# Changing a minibinder against ribosomal protein uS8

The target is the bacterial small ribosomal subunit protein uS8.

Target sequence: MSNDLIADCLTRIRNAQRAGHKSVHVRQTKMVARVLEVLKSEGYIESYEIVKERERGESPRINVVLKYYTAGEPVISQARRVSKSGRRFYVKGDKLPRIASGLGMTLVSTSQGVLSDREARKRKIGGEVLATIS

Starting binder sequence: PSPEEIAEALFKKVKFIHRNSGIDDEDAYLEAAMILAEIIRFLLKNGLKELAEDYLFFFRLILYFFIDVAPDSERVKYVEELDKELEKEIENQ

The predicted pose of the binder on its target:
């Protein structure tokens, strides 16, 4: 269903990275922007910016500048949605793993916004496990 | 080697499986889940409840990916029951 804009965002990013594109447009929402900020701060994407020039009737978009290693390999090789409408995945702050670099970076939606698992654990806050990025 | 080091060594196998298996590899997900269950039970036997909880988080991530690959699999159902058992075992510490 088109209501999962995080899954849509991750799919567009993954497909664009596999295709070797320099950038990709994703739909703009507050939640997607928070996800992208974590991806940027953790080094998975180069940057993102709101697309200001829009024709009449266009949906708001964010341009995501993708990141590649020197050899041309994609920085994001996997991006998997975890919590879904039919099966939610929540975690308490004290239950986030202390072990670094488990199965990739985990995105957690918390009362303080979207955080990486490392940052959520550092702040000792939990939330909904949105996705893993590796 | 300490129990923590043994758990880390076994977990390297899970990370290898996760990184190097195809997304649709049911056998790989089952193997990863079973290794994680073994790690959890080993750590509980050694009194390391908090560390066992760390590995339960990873077990559940693997289970969620397994459900994506094979939602109707009897092996998924088996792992779902194992999740319930592991949770009870941790709580009973």
């Amino acid at each position: 269903m088109s209501n999962d804009l995080i899954a849509d965002c991750l799919t567009r990013i993954r497909n664009a990275q596999r295709a070797g594109h320099k950038s990709v447009h994703v739909r703009q929402t507050k939640m997607v922007a928070r996800v992208l900020e974590v991806l940027k701060s953790e080094g998975y994407i180069e940057s993102y910016e709101i697309v200001k020039e829009r024709e009449r009737g266009e949906s708001p978009r964010i341009n995501v500048v993708l990141k590649y290693y020197t050899a041309g390999e994609p920085v994001i090789s996997q991006a998997r949605r975890v919590s879904k409408s039919g099966r939610r995945f929540y975690v308490k702050g004290d239950k986030l793993p202390r072990i670094a670099s488990g199965l990739g970076m985990t995105l957690v939606s918390t009362s303080q916004g979207v955080l990486s698992d490392r940052e959520a654990r550092k702040r000792k806050i939990g939330g909904e496990v949105l996705a893993t990025i590796s | 080697p300490s129990p923590e080091e043994i758990a880390e060594a076994l977990f390297k196998k899970v990370k290898f499986i996760h990184r190097n298996s195809g997304i649709d590899d049911e056998d790989a997900y089952l193997e990863a889940a079973m290794i994680l269950a073994e790690i959890i039970r080993f750590l509980l036997k050694n009194g390391l409840k908090e560390l066992a909880e760390d590995y339960l988080f990873f077990f559940r991530l693997i289970l969620y990916f397994f459900i994506d690959v094979a939602p109707d699999s009897e092996r998924v159902k088996y792992v779902e029951e194992l999740d319930k058992e592991l949770e009870k075992e941790i709580e009973n510490q």

All structures and outcomes here are computed rather than measured, so real binding may differ.

## D54Y

What happens when tyrosine replaces Asp54 in the binder's third helix?

Result: Predicted binding is weaker, so the starting design remains the reference, the best design so far. Asp54 lies against target Pro97, Arg98 and Ile99, forming a salt bridge with Arg98 and a hydrogen bond to its backbone. Tyrosine instead meets target Lys95, Leu96 and Pro97, while binder Leu51 leaves target Ile99. The new packing probably cannot repay the lost polar bonds.

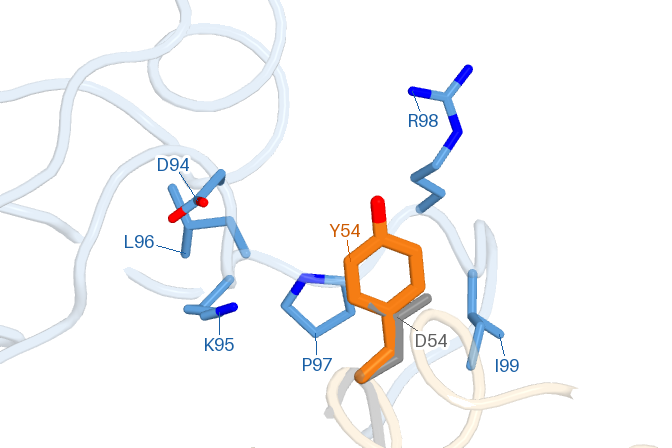
D54Y, with the old side chain gray, the new one orange, and target residues Asp94 through Ile99 blue. Dashes in these pictures mark polar contacts in a single prediction; the discussion ignores those that don't recur across predictions.

## V14F, D54W, F58W and Y64L

How does the binder fare with three larger aromatic side chains and a leucine at position 64?

Result: It is predicted to bind much worse, and cannot be placed reliably on the target. In the reference, binder Val14 grazes target Leu103, Asp54 bonds to target Arg98, Phe58 covers the target loop around Ile99, and Tyr64 hydrogen-bonds to the backbone of target Arg88. Crowding is plausible, but no single change can be blamed.

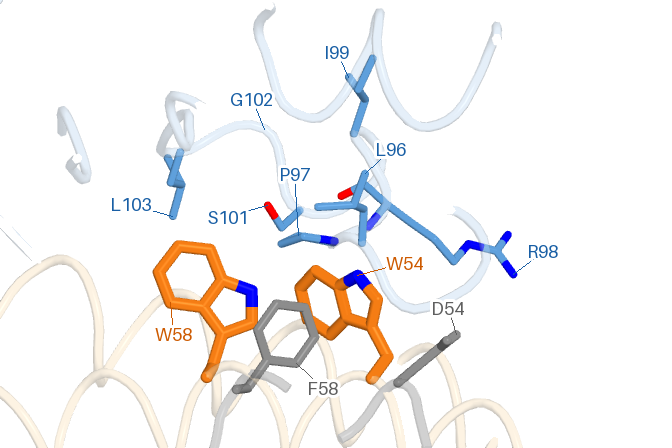
D54W and F58W beside target Pro97, Arg98, Ile99 and Leu103.

## K15F

What does phenylalanine do in place of Lys15 in the binder's first helix?

Result: The change is computed to be unfavorable. Lysine only brushes target Ser101, Gly102 and Leu103, whereas the ring rests on the latter two. However, binder Phe11 loses target Leu103, and binder Phe58 trades target Gly102 for Ser101. The added ring may compete with its neighbors for one loop.

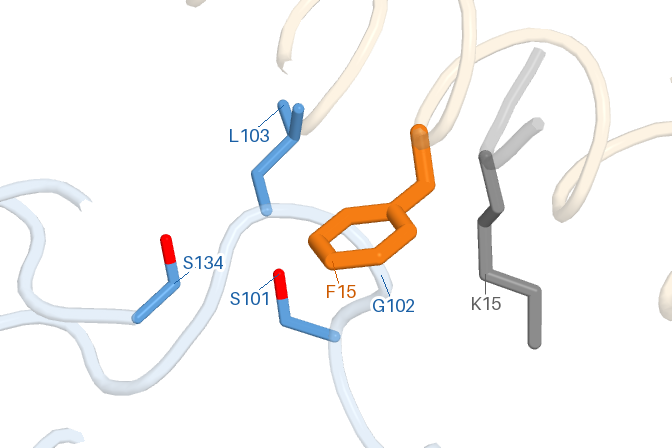
K15F with target Ser101, Gly102 and Leu103.

## F57G

What follows when binder Phe57 becomes glycine?

Result: Predicted binding is far weaker, with no dependable binding position. Phe57 reaches from the third helix to a hydrophobic patch of target Phe89, Val91, Leu96, Pro97 and Val129. Glycine probably leaves this patch uncovered and may also loosen the helix.

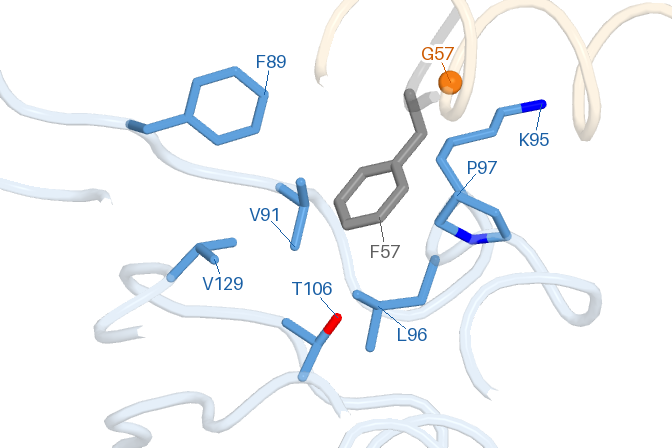
F57G among target Phe89, Val91, Leu96, Pro97 and Val129.

## H18F

How does phenylalanine compare with His18 in the binder's first helix?

Result: This variant is predicted to bind better and becomes the reference. Histidine rests on target Leu103. Phenylalanine keeps that contact, lies against target Arg80 and hydrogen-bonds to it through its own backbone. Binder Asp68 also gains a salt bridge with target Arg87. A larger, less polar ring likely suits leucine and the hydrocarbon stem of arginine.

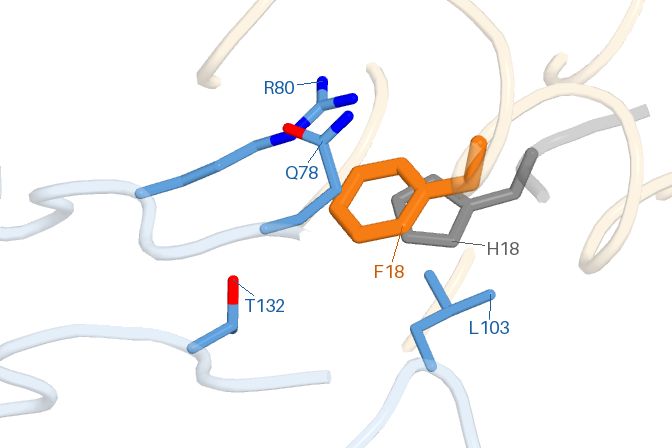
H18F near target Gln78, Arg80 and Leu103.

## L51A

With H18F carried forward, what comes of shortening binder Leu51 to alanine?

Result: Predicted binding is about the same, and the reference stands. Leucine, in the third helix, touches target Ile99, while alanine makes no lasting contact. That interaction appears dispensable.

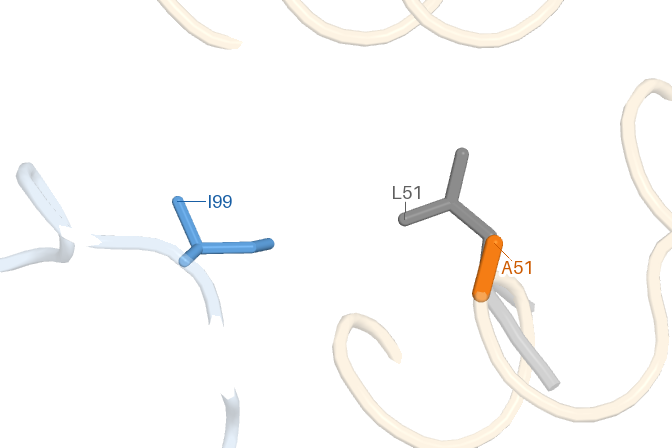
L51A beside target Ile99.

## G22A

What is the effect of alanine at Gly22, in a binder loop?

Result: The change is computed to be roughly neutral and is not kept. Either residue only skims target Arg80. Binder Glu50 and Asp54 gain contacts with target Arg98, without evident benefit.

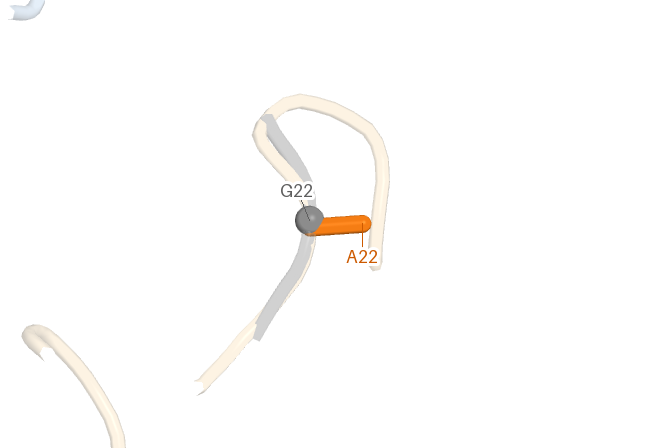
G22A, with no target residue near enough to be drawn.

## D54E

How does the binder respond when Asp54 becomes glutamate?

Result: It is predicted to bind worse. Both acids contact target Pro97 and Ile99 and hydrogen-bond to the backbone of target Arg98, so the contacts do not explain the difference. The longer side chain may pay more to hold the same arrangement.

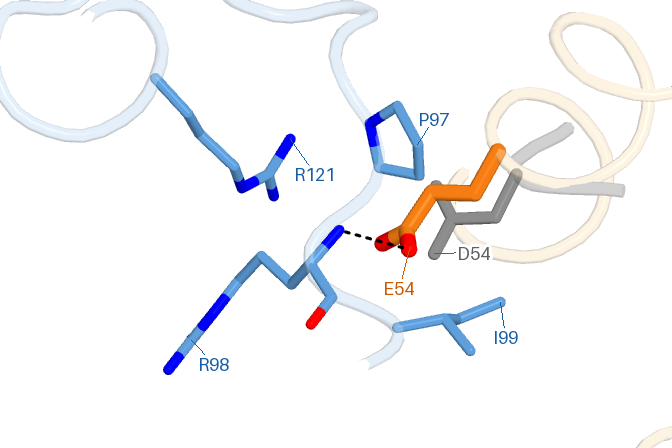
D54E with target Pro97, Arg98, Ile99 and Arg121.

## D54M

What about methionine at the same binder position?

Result: Predicted binding is much weaker. Methionine touches target Pro97 and Arg98 but gives up Ile99 and the backbone hydrogen bond. Together with the tyrosine and glutamate variants, this suggests that the site favors a short hydrogen-bond acceptor. Asp54 stays.

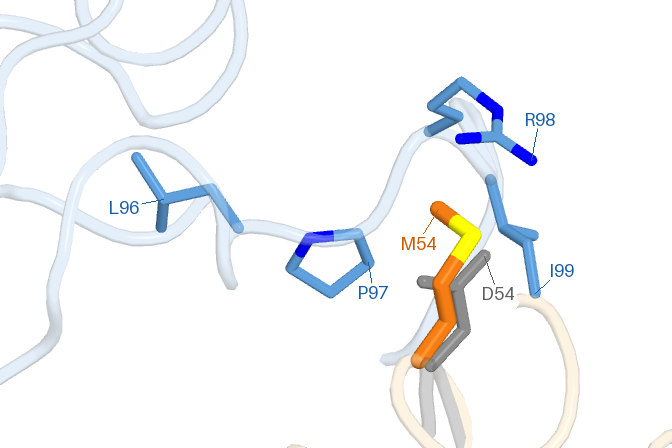
D54M alongside target Leu96 through Ile99.

## Y29K, E50I, F57L and L61D

What do these changes in the binder's second and third helices do together?

Result: The combination is computed to be highly unfavorable, and no trustworthy complex emerges. In the reference, binder Tyr29 hydrogen-bonds to target Arg80, Glu50 grazes target Arg98, Phe57 covers the patch around target Phe89, and Leu61 meets target Val82 and Thr132. Burying a charge at position 61 and shrinking residue 57 could both be costly, though neither is tested alone.

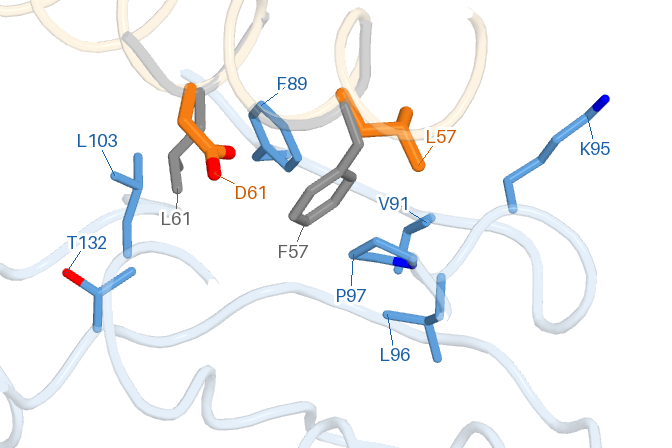
L61D and F57L, overlaid on the earlier design's pose, near target Phe89, Val91, Pro97 and Thr132.

## D68N

What happens when binder Asp68, in the third helix, becomes neutral asparagine?

Result: Predicted binding is stronger, and D68N joins H18F in the reference. Aspartate forms salt bridges with target Lys84 and Arg87. Asparagine still touches Lys84 but hydrogen-bonds to the backbone of target Arg81 and Val82. Its amide can donate as well as accept hydrogen bonds, which may be worth more here than charge pairing. Other contacts also move: binder Phe57 gains target Leu96, while binder Phe18 and Arg19 lose backbone hydrogen bonds to the target.

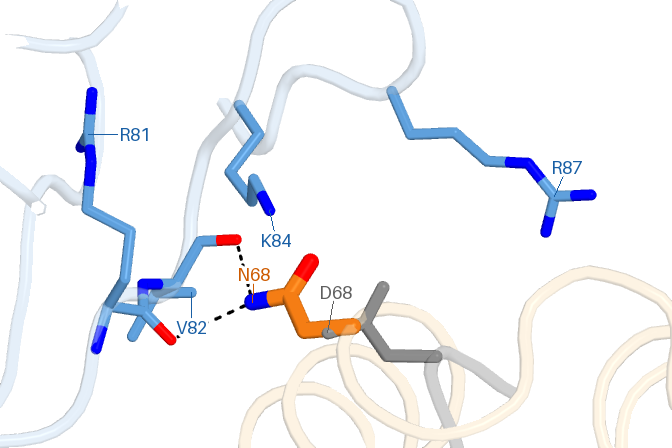
D68N with target Arg81, Val82, Lys84 and Arg87.

## F58D

How does aspartate serve in place of binder Phe58?

Result: The variant is predicted to bind far worse. The ring lies on target Pro97, Ile99 and Ser101. Aspartate retains Pro97 and hydrogen-bonds to the backbone of target Arg98 and Ile99, but the binder shifts, its Phe11 moving from target Ser101 and Leu103 to Arg98 and Ile99. New polar bonds apparently cannot replace the ring's nonpolar bulk.

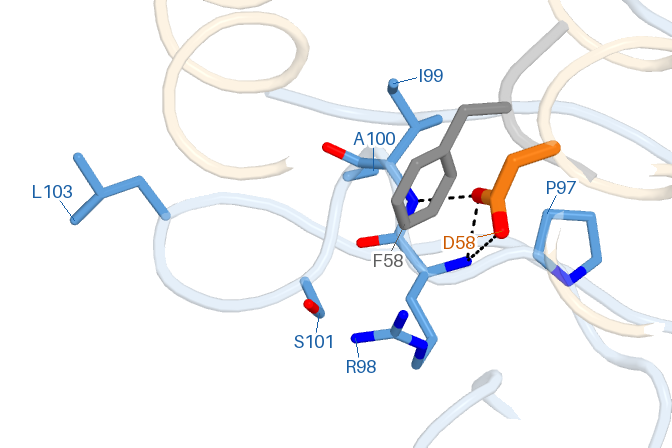
F58D near target Pro97, Arg98, Ile99 and Ser101.

## I23E

What does glutamate do at the binder's loop residue Ile23?

Result: Predicted binding is essentially unchanged, so isoleucine stays. It scarcely reaches target Arg14 and Arg80, whereas glutamate contacts both and forms a salt bridge with Arg14. The cost of taking water away from these charges may offset their attraction.

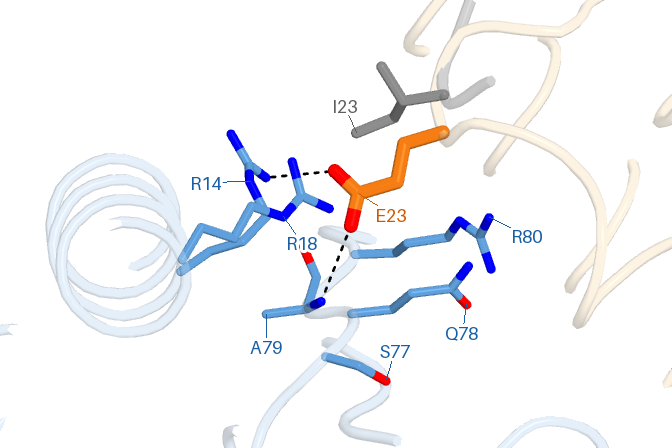
I23E with target Arg14, Gln78 and Arg80.

## I67M

How does methionine compare with Ile67 in the binder's third helix?

Result: The variant is predicted to bind about equally well and is not adopted. Both side chains lean on target Arg87, suggesting that either supplies enough nonpolar surface.

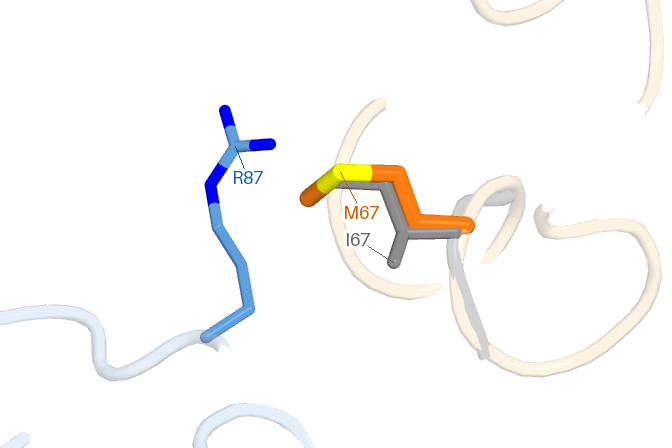
I67M beside target Arg87.

## I62T

What follows from threonine at Ile62, also in the binder's third helix?

Result: The change is computed to be strongly unfavorable. Both residues only brush target Leu103, so direct contact does not explain it. Binder Phe11, Leu51 and Phe57 lose contacts with target Ser101, Ile99 and Val129, respectively. Isoleucine may support the binder's own helix packing in a way that smaller, polar threonine cannot.

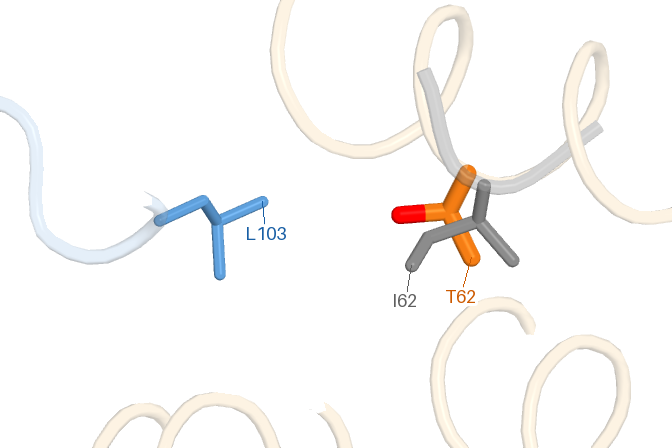
I62T near target Leu103.

## E8K, A32M, F65M and I67M

What comes of combining these changes across the binder's three helices?

Result: The variant is predicted to bind better, and all four changes are kept. Binder positions 8 and 32 make no persistent target contact before or after. Met65 meets target Arg80, Val82 and Thr132, as phenylalanine does, and Met67 stays on target Arg87. The backbones of binder Phe18, Ser21 and Pro71 gain hydrogen bonds to target Arg80, Gln78 and Arg87, respectively, while binder Tyr64 loses its bond to target Arg88. The binder may settle more snugly, but no single change can be credited, and I67M alone is computed to be neutral.

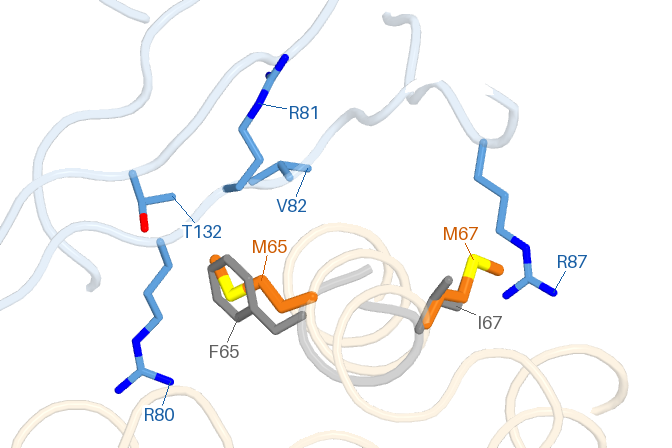
F65M and I67M with target Arg80, Val82, Arg87 and Thr132.

## The design with E8K, H18F, A32M, F65M, I67M and D68N

This variant is the best overall, with predicted binding far stronger than that of the starting design.

Final sequence: PSPEEIAKALFKKVKFIFRNSGIDDEDAYLEMAMILAEIIRFLLKNGLKELAEDYLFFFRLILYMFMNVAPDSERVKYVEELDKELEKEIENQ

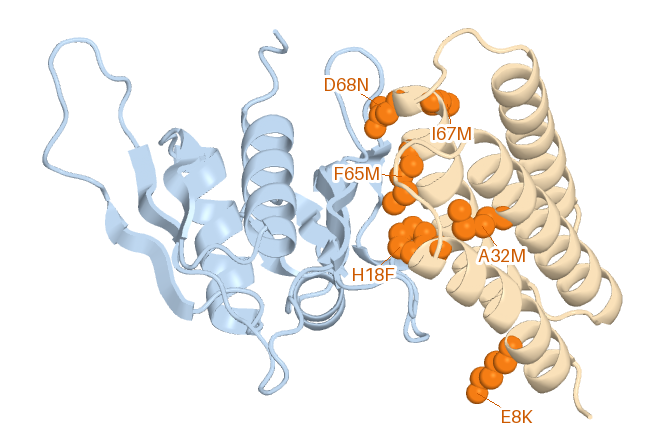
The whole final complex, with the target pale blue, the binder pale orange and side chains that differ from the start as orange spheres.

## What this target wants from a binder

The predictions favor a helix with a broad nonpolar face. Binder Phe57 covers the patch around target Phe89 and Val91, Phe58 lies on the loop around target Ile99, and Leu61 and Tyr64 meet target Val82 and Phe89. A nonpolar ring at binder position 18 extends the interface across target Arg80 and Leu103.

They also favor short polar side chains that reach the target's backbone: aspartate at binder position 54 for target Arg98, and asparagine at 68 for target Arg81 and Val82. Binder positions 22, 23, 51 and 67 tolerate the changes tried.

The predictions argue against replacing binder Asp54 with longer residues, removing the rings at 57 or 58, adding a ring at 15, or putting threonine at 62. An extra contact or salt bridge does not by itself ensure stronger predicted binding.